# Pairing strands with MEMO1: a minibinder, swap by swap

A site built around β-strands poses a double chemical problem. A binder must satisfy backbone amides and carbonyls with well-aligned hydrogen bonds while fitting its side chains among nonpolar and charged neighbors. Here the target is a segment of the protein MEMO1, and its partner is a 72-residue minibinder.

Target sequence: MSNRGNCRDAKHAGAWYSASGAQLNAQLEGWLSHAHSSFRPARAIIAPHAGYTYCGACAAHAYKQVDPTVTRRVFILGPSHHVALSRCALSPAEIYKTPLYDLRIDQKVYAELGKTGMFDRMTQKTDLDEHSIEMHLPYTAKAMER

Starting binder: MRLIPILKSIDSIPDVLDFFDDQDKDDLIIVSSDSGKEAKRIGKKLFDYLPSLRKFDVYMNGKRVKFEDLDN

Structure prediction before any mutation:
């Protein structure tokens, strides 16, 4: 019963980061091994959304500050490159896929945000076309693994 | 863990921070930016809204941006 809702595919896997879970894991481990955890546990990080061959080693210094023994919920704020937005927008998906493992969207938090009337729902096409949030998913999955 | 992806309008960080400020130390916010200048601006807004935030490293175009450098 793993396919229980709308899934967002890893659109840039194989181009901007490896589609092989084993290769991707090894790259992320290698980059993270050269970073220090001086500011754990981070409550906020700012990281780029560029391809991993370009920014992967540098982004490790931010992601190393994530403490999976403390952090339980991860908010990712990404800019909209393809659609002009008057309000922030929430994904129509329940699951964001990565080559490492699937990331589940917190539907309870989404419901609370929806109640405010301050958020829109983006289309499936807008969600899939936008890379800004996607580029954080493999690193988030790696930093948060157990 | 649970993910809360939010596609933001240009200056929407304060709208999100009202919900992030129901502070539990188990929440992390990741803000996506490829610009060192934008990263400094975002960092200042985060500090203003969540003054207990720990320092963090940001990497923009291969350059490290530290929170304490926001006044330069």
């Amino acid at each position: 019963m793993s396919n229980r809702g709308n899934c967002r595919d890893a659109k840039h896997a194989g181009a901007w980061y490896s589609a092989s879970g084993a290769q991707l894991n090894a790259q992320l481990e290698g980059w993270l091994s050269h970073a220090h955890s001086s500011f754990r546990p981070a409550r906020a990080i700012i990281a780029p959304h560029a391809g991993y061959t370009y920014c992967g080693a540098c982004a490790a210094h931010a992601y190393k500050q994530v403490d999976p023994t403390v952090t339980r919920r991860v908010f990712i704020l990404g800019p909209s490159h393809h659609v002009a937005l008057s309000r922030c927008a929430l994904s129509p998906a329940e699951i964001y896929k990565t080559p490492l493992y699937d990331l589940r969207i917190d539907q309870k938090v989404y419901a609370e945000l929806g109640k405010t009337g301050m958020f829109d729902r983006m289309t499936q096409k807008t969600d899939l076309d936008e890379h800004s949030i996607e580029m954080h998913l493999p690193y988030t999955a790696k930093a948060m693994e157990r | 863990m649970r993910l809360i992806p939010i596609l933001k309008s240009i200056d929407s960080i304060p709208d999100v921070l009202d919900f992030f400020d129901d502070q539990d130390k188990d929440d992390l916010i990741i803000v996506s930016s490829d610009s060192g200048k934008e990263a400094k601006r975002i960092g200042k807004k985060l500090f203003d809204y969540l003054p207990s935030l720990r320092k963090f490293d940001v990497y923009m175009n291969g350059k490290r941006v530290k929170f304490e450098d926001l006044d330069n």

All structures and effects on binding below are a prediction model's presumably sensible guesses, not measurements.

The binder's first strand (residues 2–7) and second strand (27–32) pair with target strands, with helices and loops packed alongside. Each design is made from the baseline, the best binder so far, and replaces it only if predicted to bind better. Swaps always refer to the binder.

## I42V/F56L

Binder I42, in the second helix, touches target I46, while loop residue F56 rests on target A44 and I46. With both made smaller, predicted binding is essentially unchanged. V42 still reaches target I46 and L56 keeps only A44, suggesting that the extra bulk is dispensable.

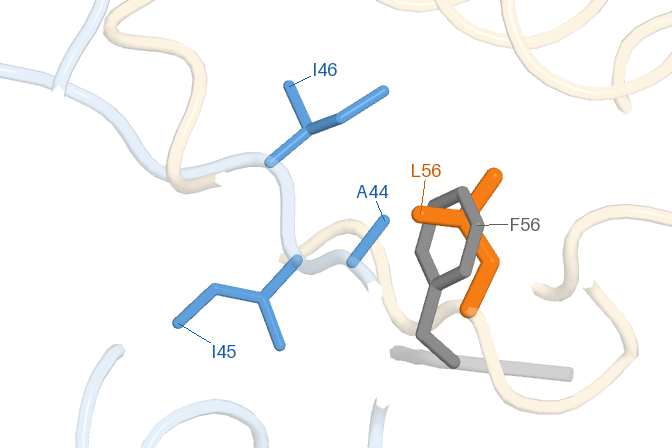
F56L beside target A44, I45 and I46, with the old side chain gray, the new one orange and target residues blue. Throughout, dashed lines are the polar contacts of just the one model drawn; the text follows the consensus of the predictions, so the two can differ.

## Y59R

Loop residue Y59, which only grazes target I46, H61 and A62, becomes arginine. Predicted affinity holds about level. R59 settles against target H61 and A62, but a hydrogen bond and some packing disappear elsewhere, perhaps canceling any benefit.

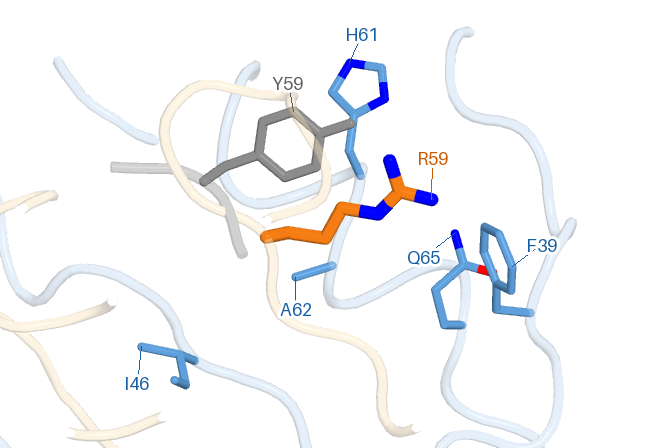
Y59R near target F39, H61, A62 and Q65, with the old binder overlaid on the new pose.

## I29R/A39L

On the second strand, I29 pairs with target R43 and I45 and leans on L77; helical A39 hardly reaches target I46. These swaps are predicted to impair binding. L39 now meets target I46, while R29 keeps its backbone bonds but leaves L77 and lies near R43. Trading nonpolar contact for charge repulsion is a plausible cause, although neither swap is tested alone.

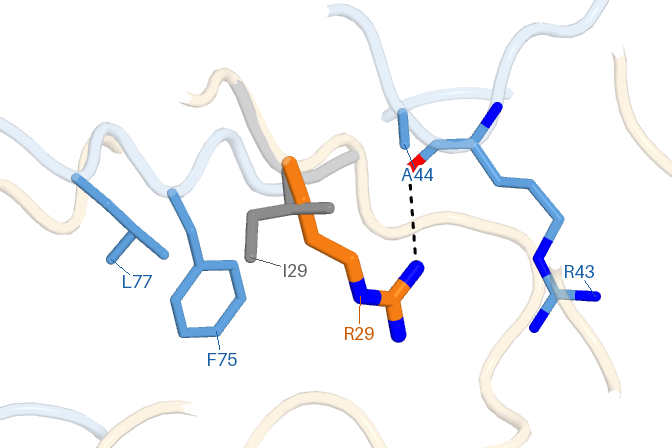
I29R among target R43, A44, F75 and L77.

## K8A/D27Y

Loop residue K8 bonds to target G78 through its backbone. D27, opening the second strand, forms a salt bridge with target R73, touches F75 and makes a backbone hydrogen bond to R43. Predicted binding is improved, and this design becomes the baseline.

A8 preserves the backbone bond, while Y27 lies against target R73 and F75 without aspartate's polar links. An aromatic face may suit those flat side-chain groups, but the credit cannot be divided between the swaps.

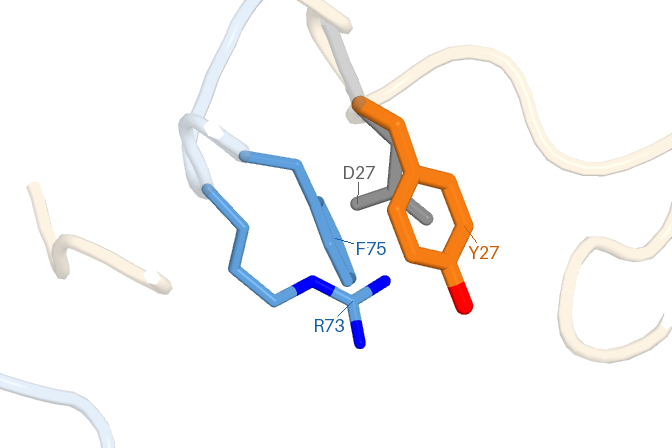
D27Y beside target R73 and F75.

## V16F/L28V

V16, in the first helix, contacts target L77 and F119; strand residue L28 sits among target R43, A44, V66 and V74. Predicted affinity falls with these swaps. F16 adds target C88 and V28 exchanges A44 for T71, but binder I6 and I13 lose some contacts. The larger ring may disturb its neighbors.

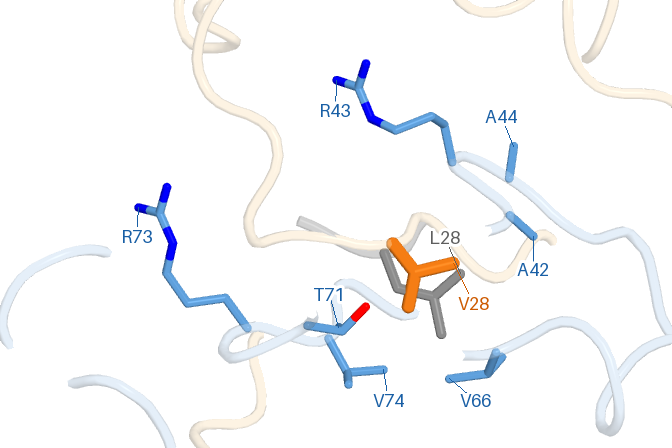
L28V among target R43, A44, V66, T71 and V74.

## P5F/D34T

First-strand P5 nestles among target Y96, I105, Y110 and I133, and loop residue D34 hydrogen-bonds to target H49. This design is a far poorer predicted binder. It cannot be placed reliably on the target, so its contacts are unknown. Phenylalanine might overfill proline's niche, though losing the aspartate could also matter.

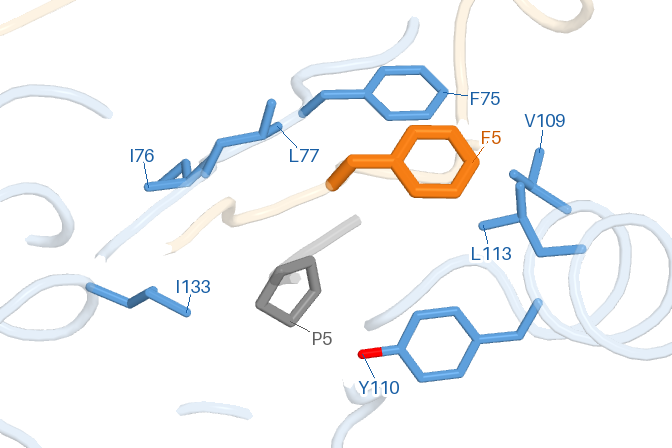
P5F overlaid on the earlier design's pose, near target F75, Y110, L113 and I133.

## R2K/L3Y

In the first strand, R2 lies against target D106 and the like-charged R104, while L3 touches target V74, I76, Y96, L103 and L137. Swapping both leaves predicted binding about the same. K2 loses contact with target R104, and Y3 touches V74, L103, R104 and T140. This end of the strand seems able to rearrange.

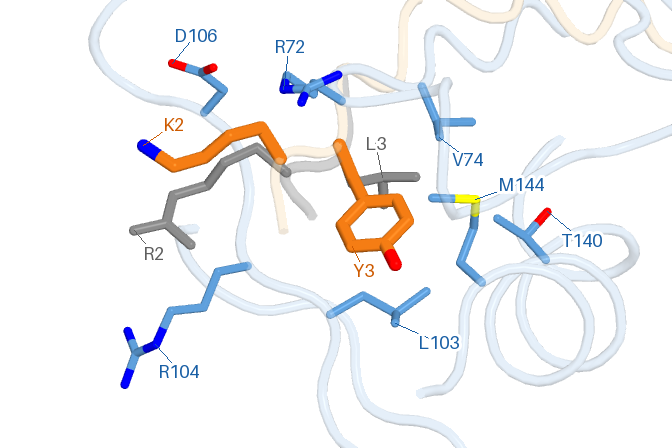
R2K and L3Y with target V74, L103, R104, D106 and T140.

## F20L/Y59I

Helical F20 touches target F75, and in the current baseline Y59 rests on target C58 and H61. Predicted affinity rises, so both swaps carry forward.

L20 retains its contact. I59 fits against target F39, A62 and Q65, and its backbone now pairs with A44 and I46. Isoleucine is β-branched and favors an extended backbone, which may help this loop lie along the target strand. F20L could contribute too.

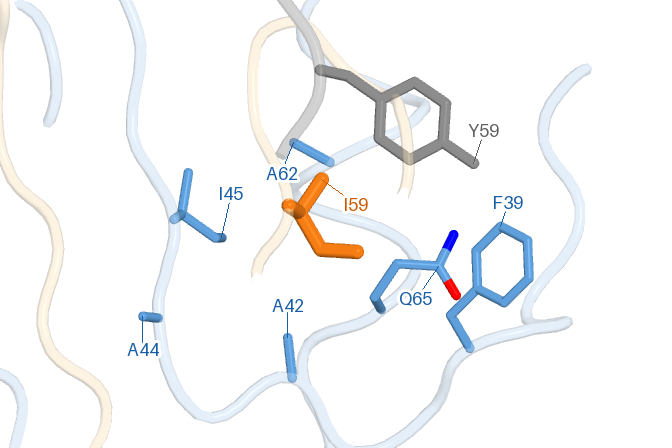
Y59I near target F39, A44, A62 and Q65, with the old binder overlaid on the new pose.

## V58F

The neighboring V58, which touches target A44 and I46, becomes phenylalanine. The result is expected to be a weaker binder. F58 has the same partners, so the contacts offer no clear explanation.

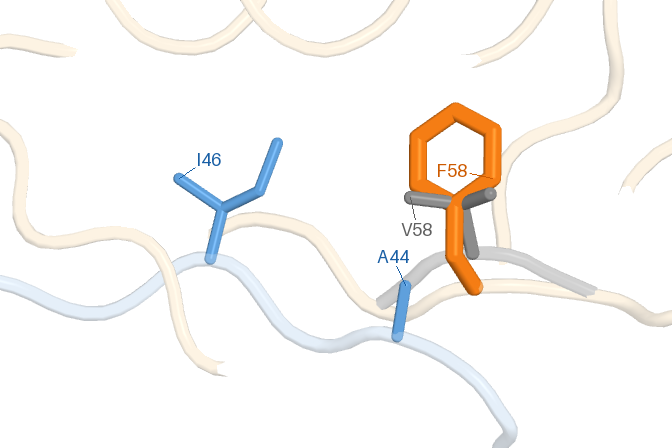
V58F beside target A44 and I46.

## L3F/L28G

L3 sits among target I76, Y96, L103 and L137, while L28 touches target R43, A44, I45, V66 and V74. Predicted affinity barely moves. F3 adds packing against target R104 and I105; G28 retains only backbone pairing. Either the side chain at 28 matters little, or the new ring compensates for its loss.

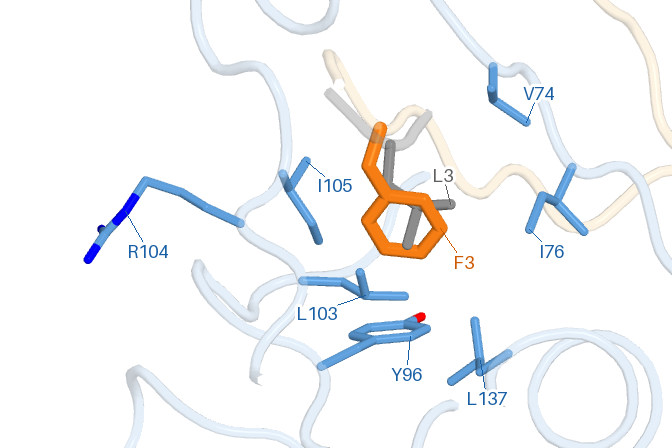
L3F among target I76, Y96, L103, I105 and L137.

## D26Y/I29W

Loop residue D26 forms a salt bridge with target R73, and I29 fits against target A44, F75 and L77. Predicted binding is sharply reduced. Y26 gives up the salt bridge, W29 keeps isoleucine's partners, and packing shifts along the binder's first strand. Lost charge pairing, crowding by tryptophan, or both could be responsible.

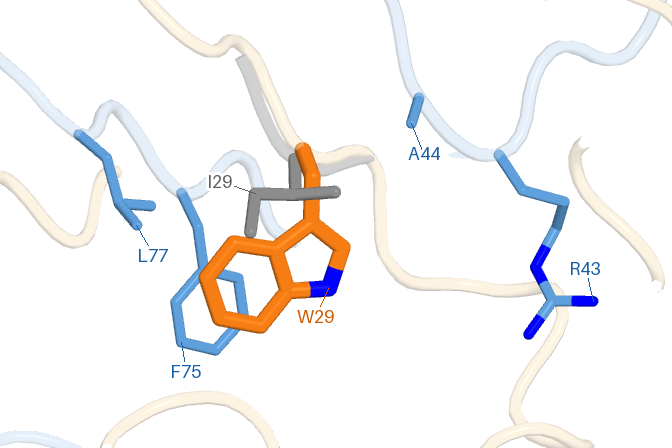
I29W among target R43, A44, F75 and L77.

## L28Y/L53E

L28 contacts the target patch around I45, V66 and V74, and L53, in the third helix, touches target R43. Together these swaps make a poorer predicted binder. Y28 loses target V74, and E53 finds no steady partner. Placing an acid near an arginine evidently does not guarantee a salt bridge, though tyrosine's bulk may share the blame.

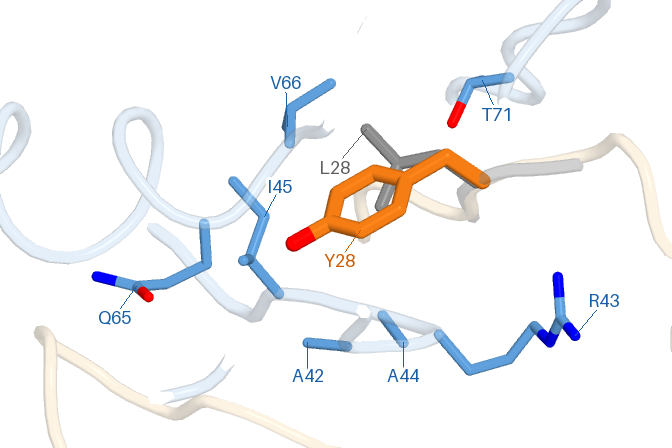
L28Y near target A42, R43, A44, I45 and V66.

## D24E

Loop residue D24, whose backbone hydrogen-bonds to target R73, is lengthened by one methylene. Predicted binding is effectively unchanged. E24 makes the same bond, as seems reasonable for a contact that does not use the side chain.

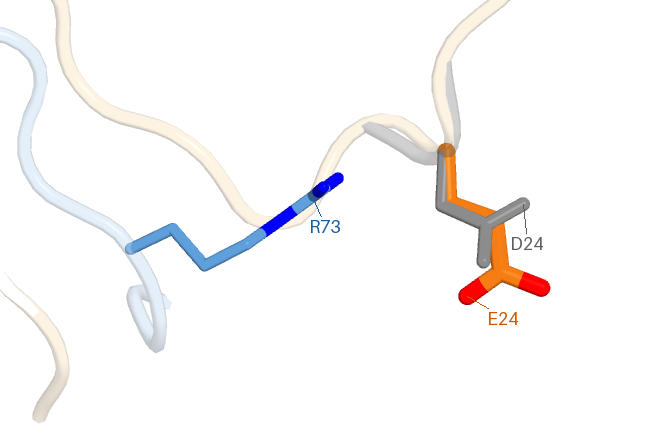
D24E beside target R73.

## D57N

D57, in a loop, only brushes target A42, R43 and A44. Replacing its carboxylate with an amide is predicted to improve binding, giving a new baseline.

N57 hydrogen-bonds to the backbone of target F39 and P41, rests against F39, and pairs its own backbone with R43 and A44. The likely reason is that asparagine's side chain can donate hydrogen bonds to carbonyls, which charged aspartate cannot.

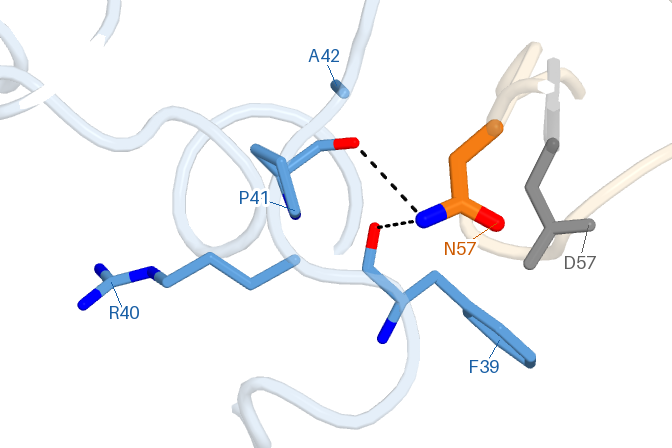
D57N beside target F39, R40, P41 and A42.

## I59Y

I59, touching target F39, I45, A62 and Q65, returns to tyrosine. Predicted affinity drops. Y59 keeps the backbone pairing but exchanges target I45 for A42, and binder D34 loses target H81. This single swap supports isoleucine at 59 and suggests that side-chain fit matters beyond pairing alone.

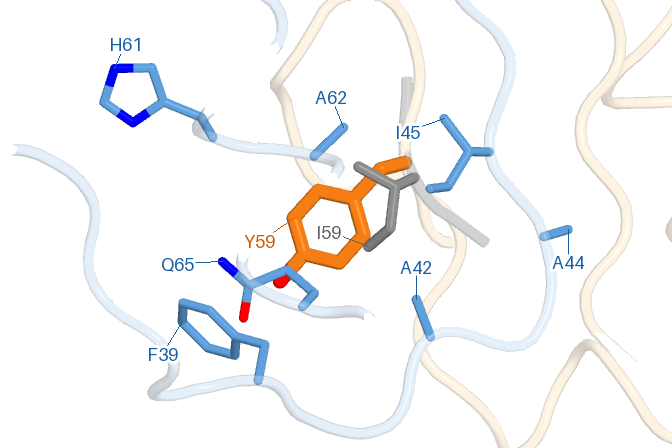
I59Y among target F39, A42, I45, A62 and Q65.

## R2L/L28Q

R2 lies along target R104 and D106, and L28 contacts target A42 through I45 and V66. The design is a comparable predicted binder. L2 keeps the packing without the like charge, while Q28 trades some packing for a hydrogen bond to the target R43 backbone. Both retain strand pairing, which may be their main job.

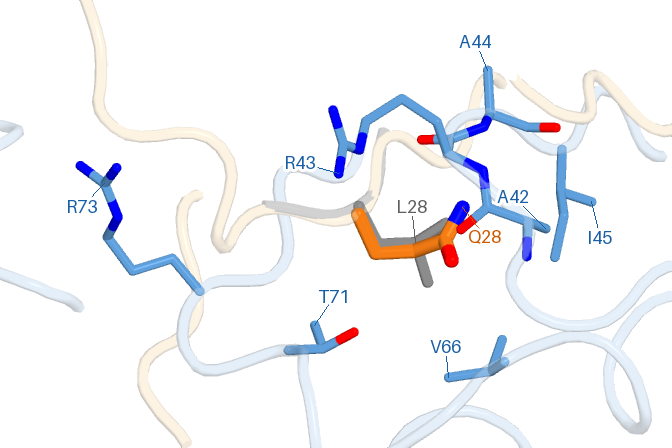
L28Q near target A42, R43, A44, I45 and V66.

## S12M/N57L

S12, in the first helix, scarcely meets target C88, while N57 bonds to the backbone of target F39, P41, R43 and A44. Predicted binding is reduced. M12 spreads across target L85 through C88, but L57 only rests on A44 and I46. The added nonpolar contact probably fails to repay the lost hydrogen bonds.

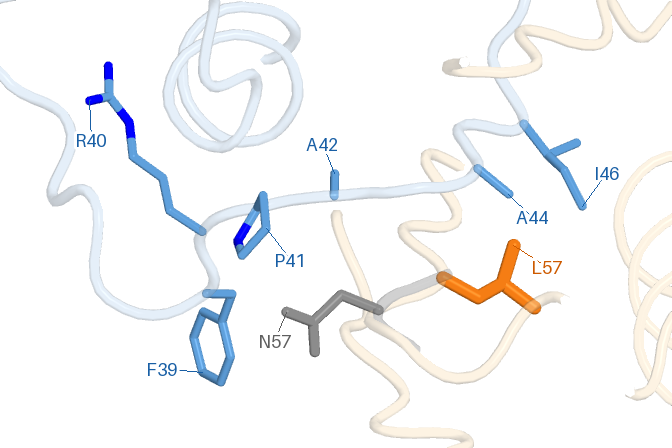
N57L near target F39, P41, A44 and I46.

## K8A/F20L/D27Y/D57N/Y59I

The best design is the baseline reached with D57N, which also carries K8A/D27Y and F20L/Y59I. It is a far better predicted binder than the start, and its interface is modeled with confidence.

Final binder: MRLIPILASIDSIPDVLDFLDDQDKDYLIIVSSDSGKEAKRIGKKLFDYLPSLRKFNVIMNGKRVKFEDLDN

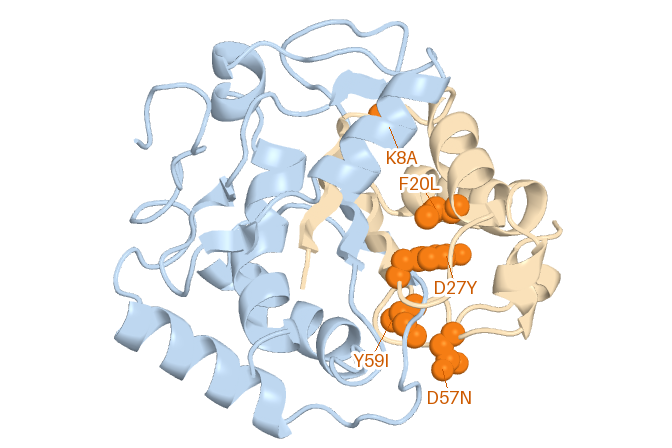
The final complex, with the target pale blue, the binder pale orange and side chains that differ from the start as orange spheres.

## What MEMO1 wants from a binder

The predictions favor two binder strands paired with the target's backbone along R43–A47 and R72–G78. Nonpolar residues at binder positions 3–7 and 29–31 supply packing, helped by helical V16, F19 and L20, while S32 and D34 hydrogen-bond to target histidines.

The clearest preferences, each isolated by a single swap, are asparagine over aspartate at binder position 57, valine over phenylalanine at 58, and isoleucine over tyrosine at 59. Tyrosine at 27 is favored together with alanine at 8. Positions 2, 3, 24, 42 and 56 tolerate the swaps tried, and 28 accepts glycine or glutamine in the pairs tested.

Paired swaps give less certain warnings against charge or great bulk at 29, an aromatic ring at 5, and removing the acids at 26 and 34. Overall, the predictions reward compact side chains and satisfied backbone groups more reliably than added bulk.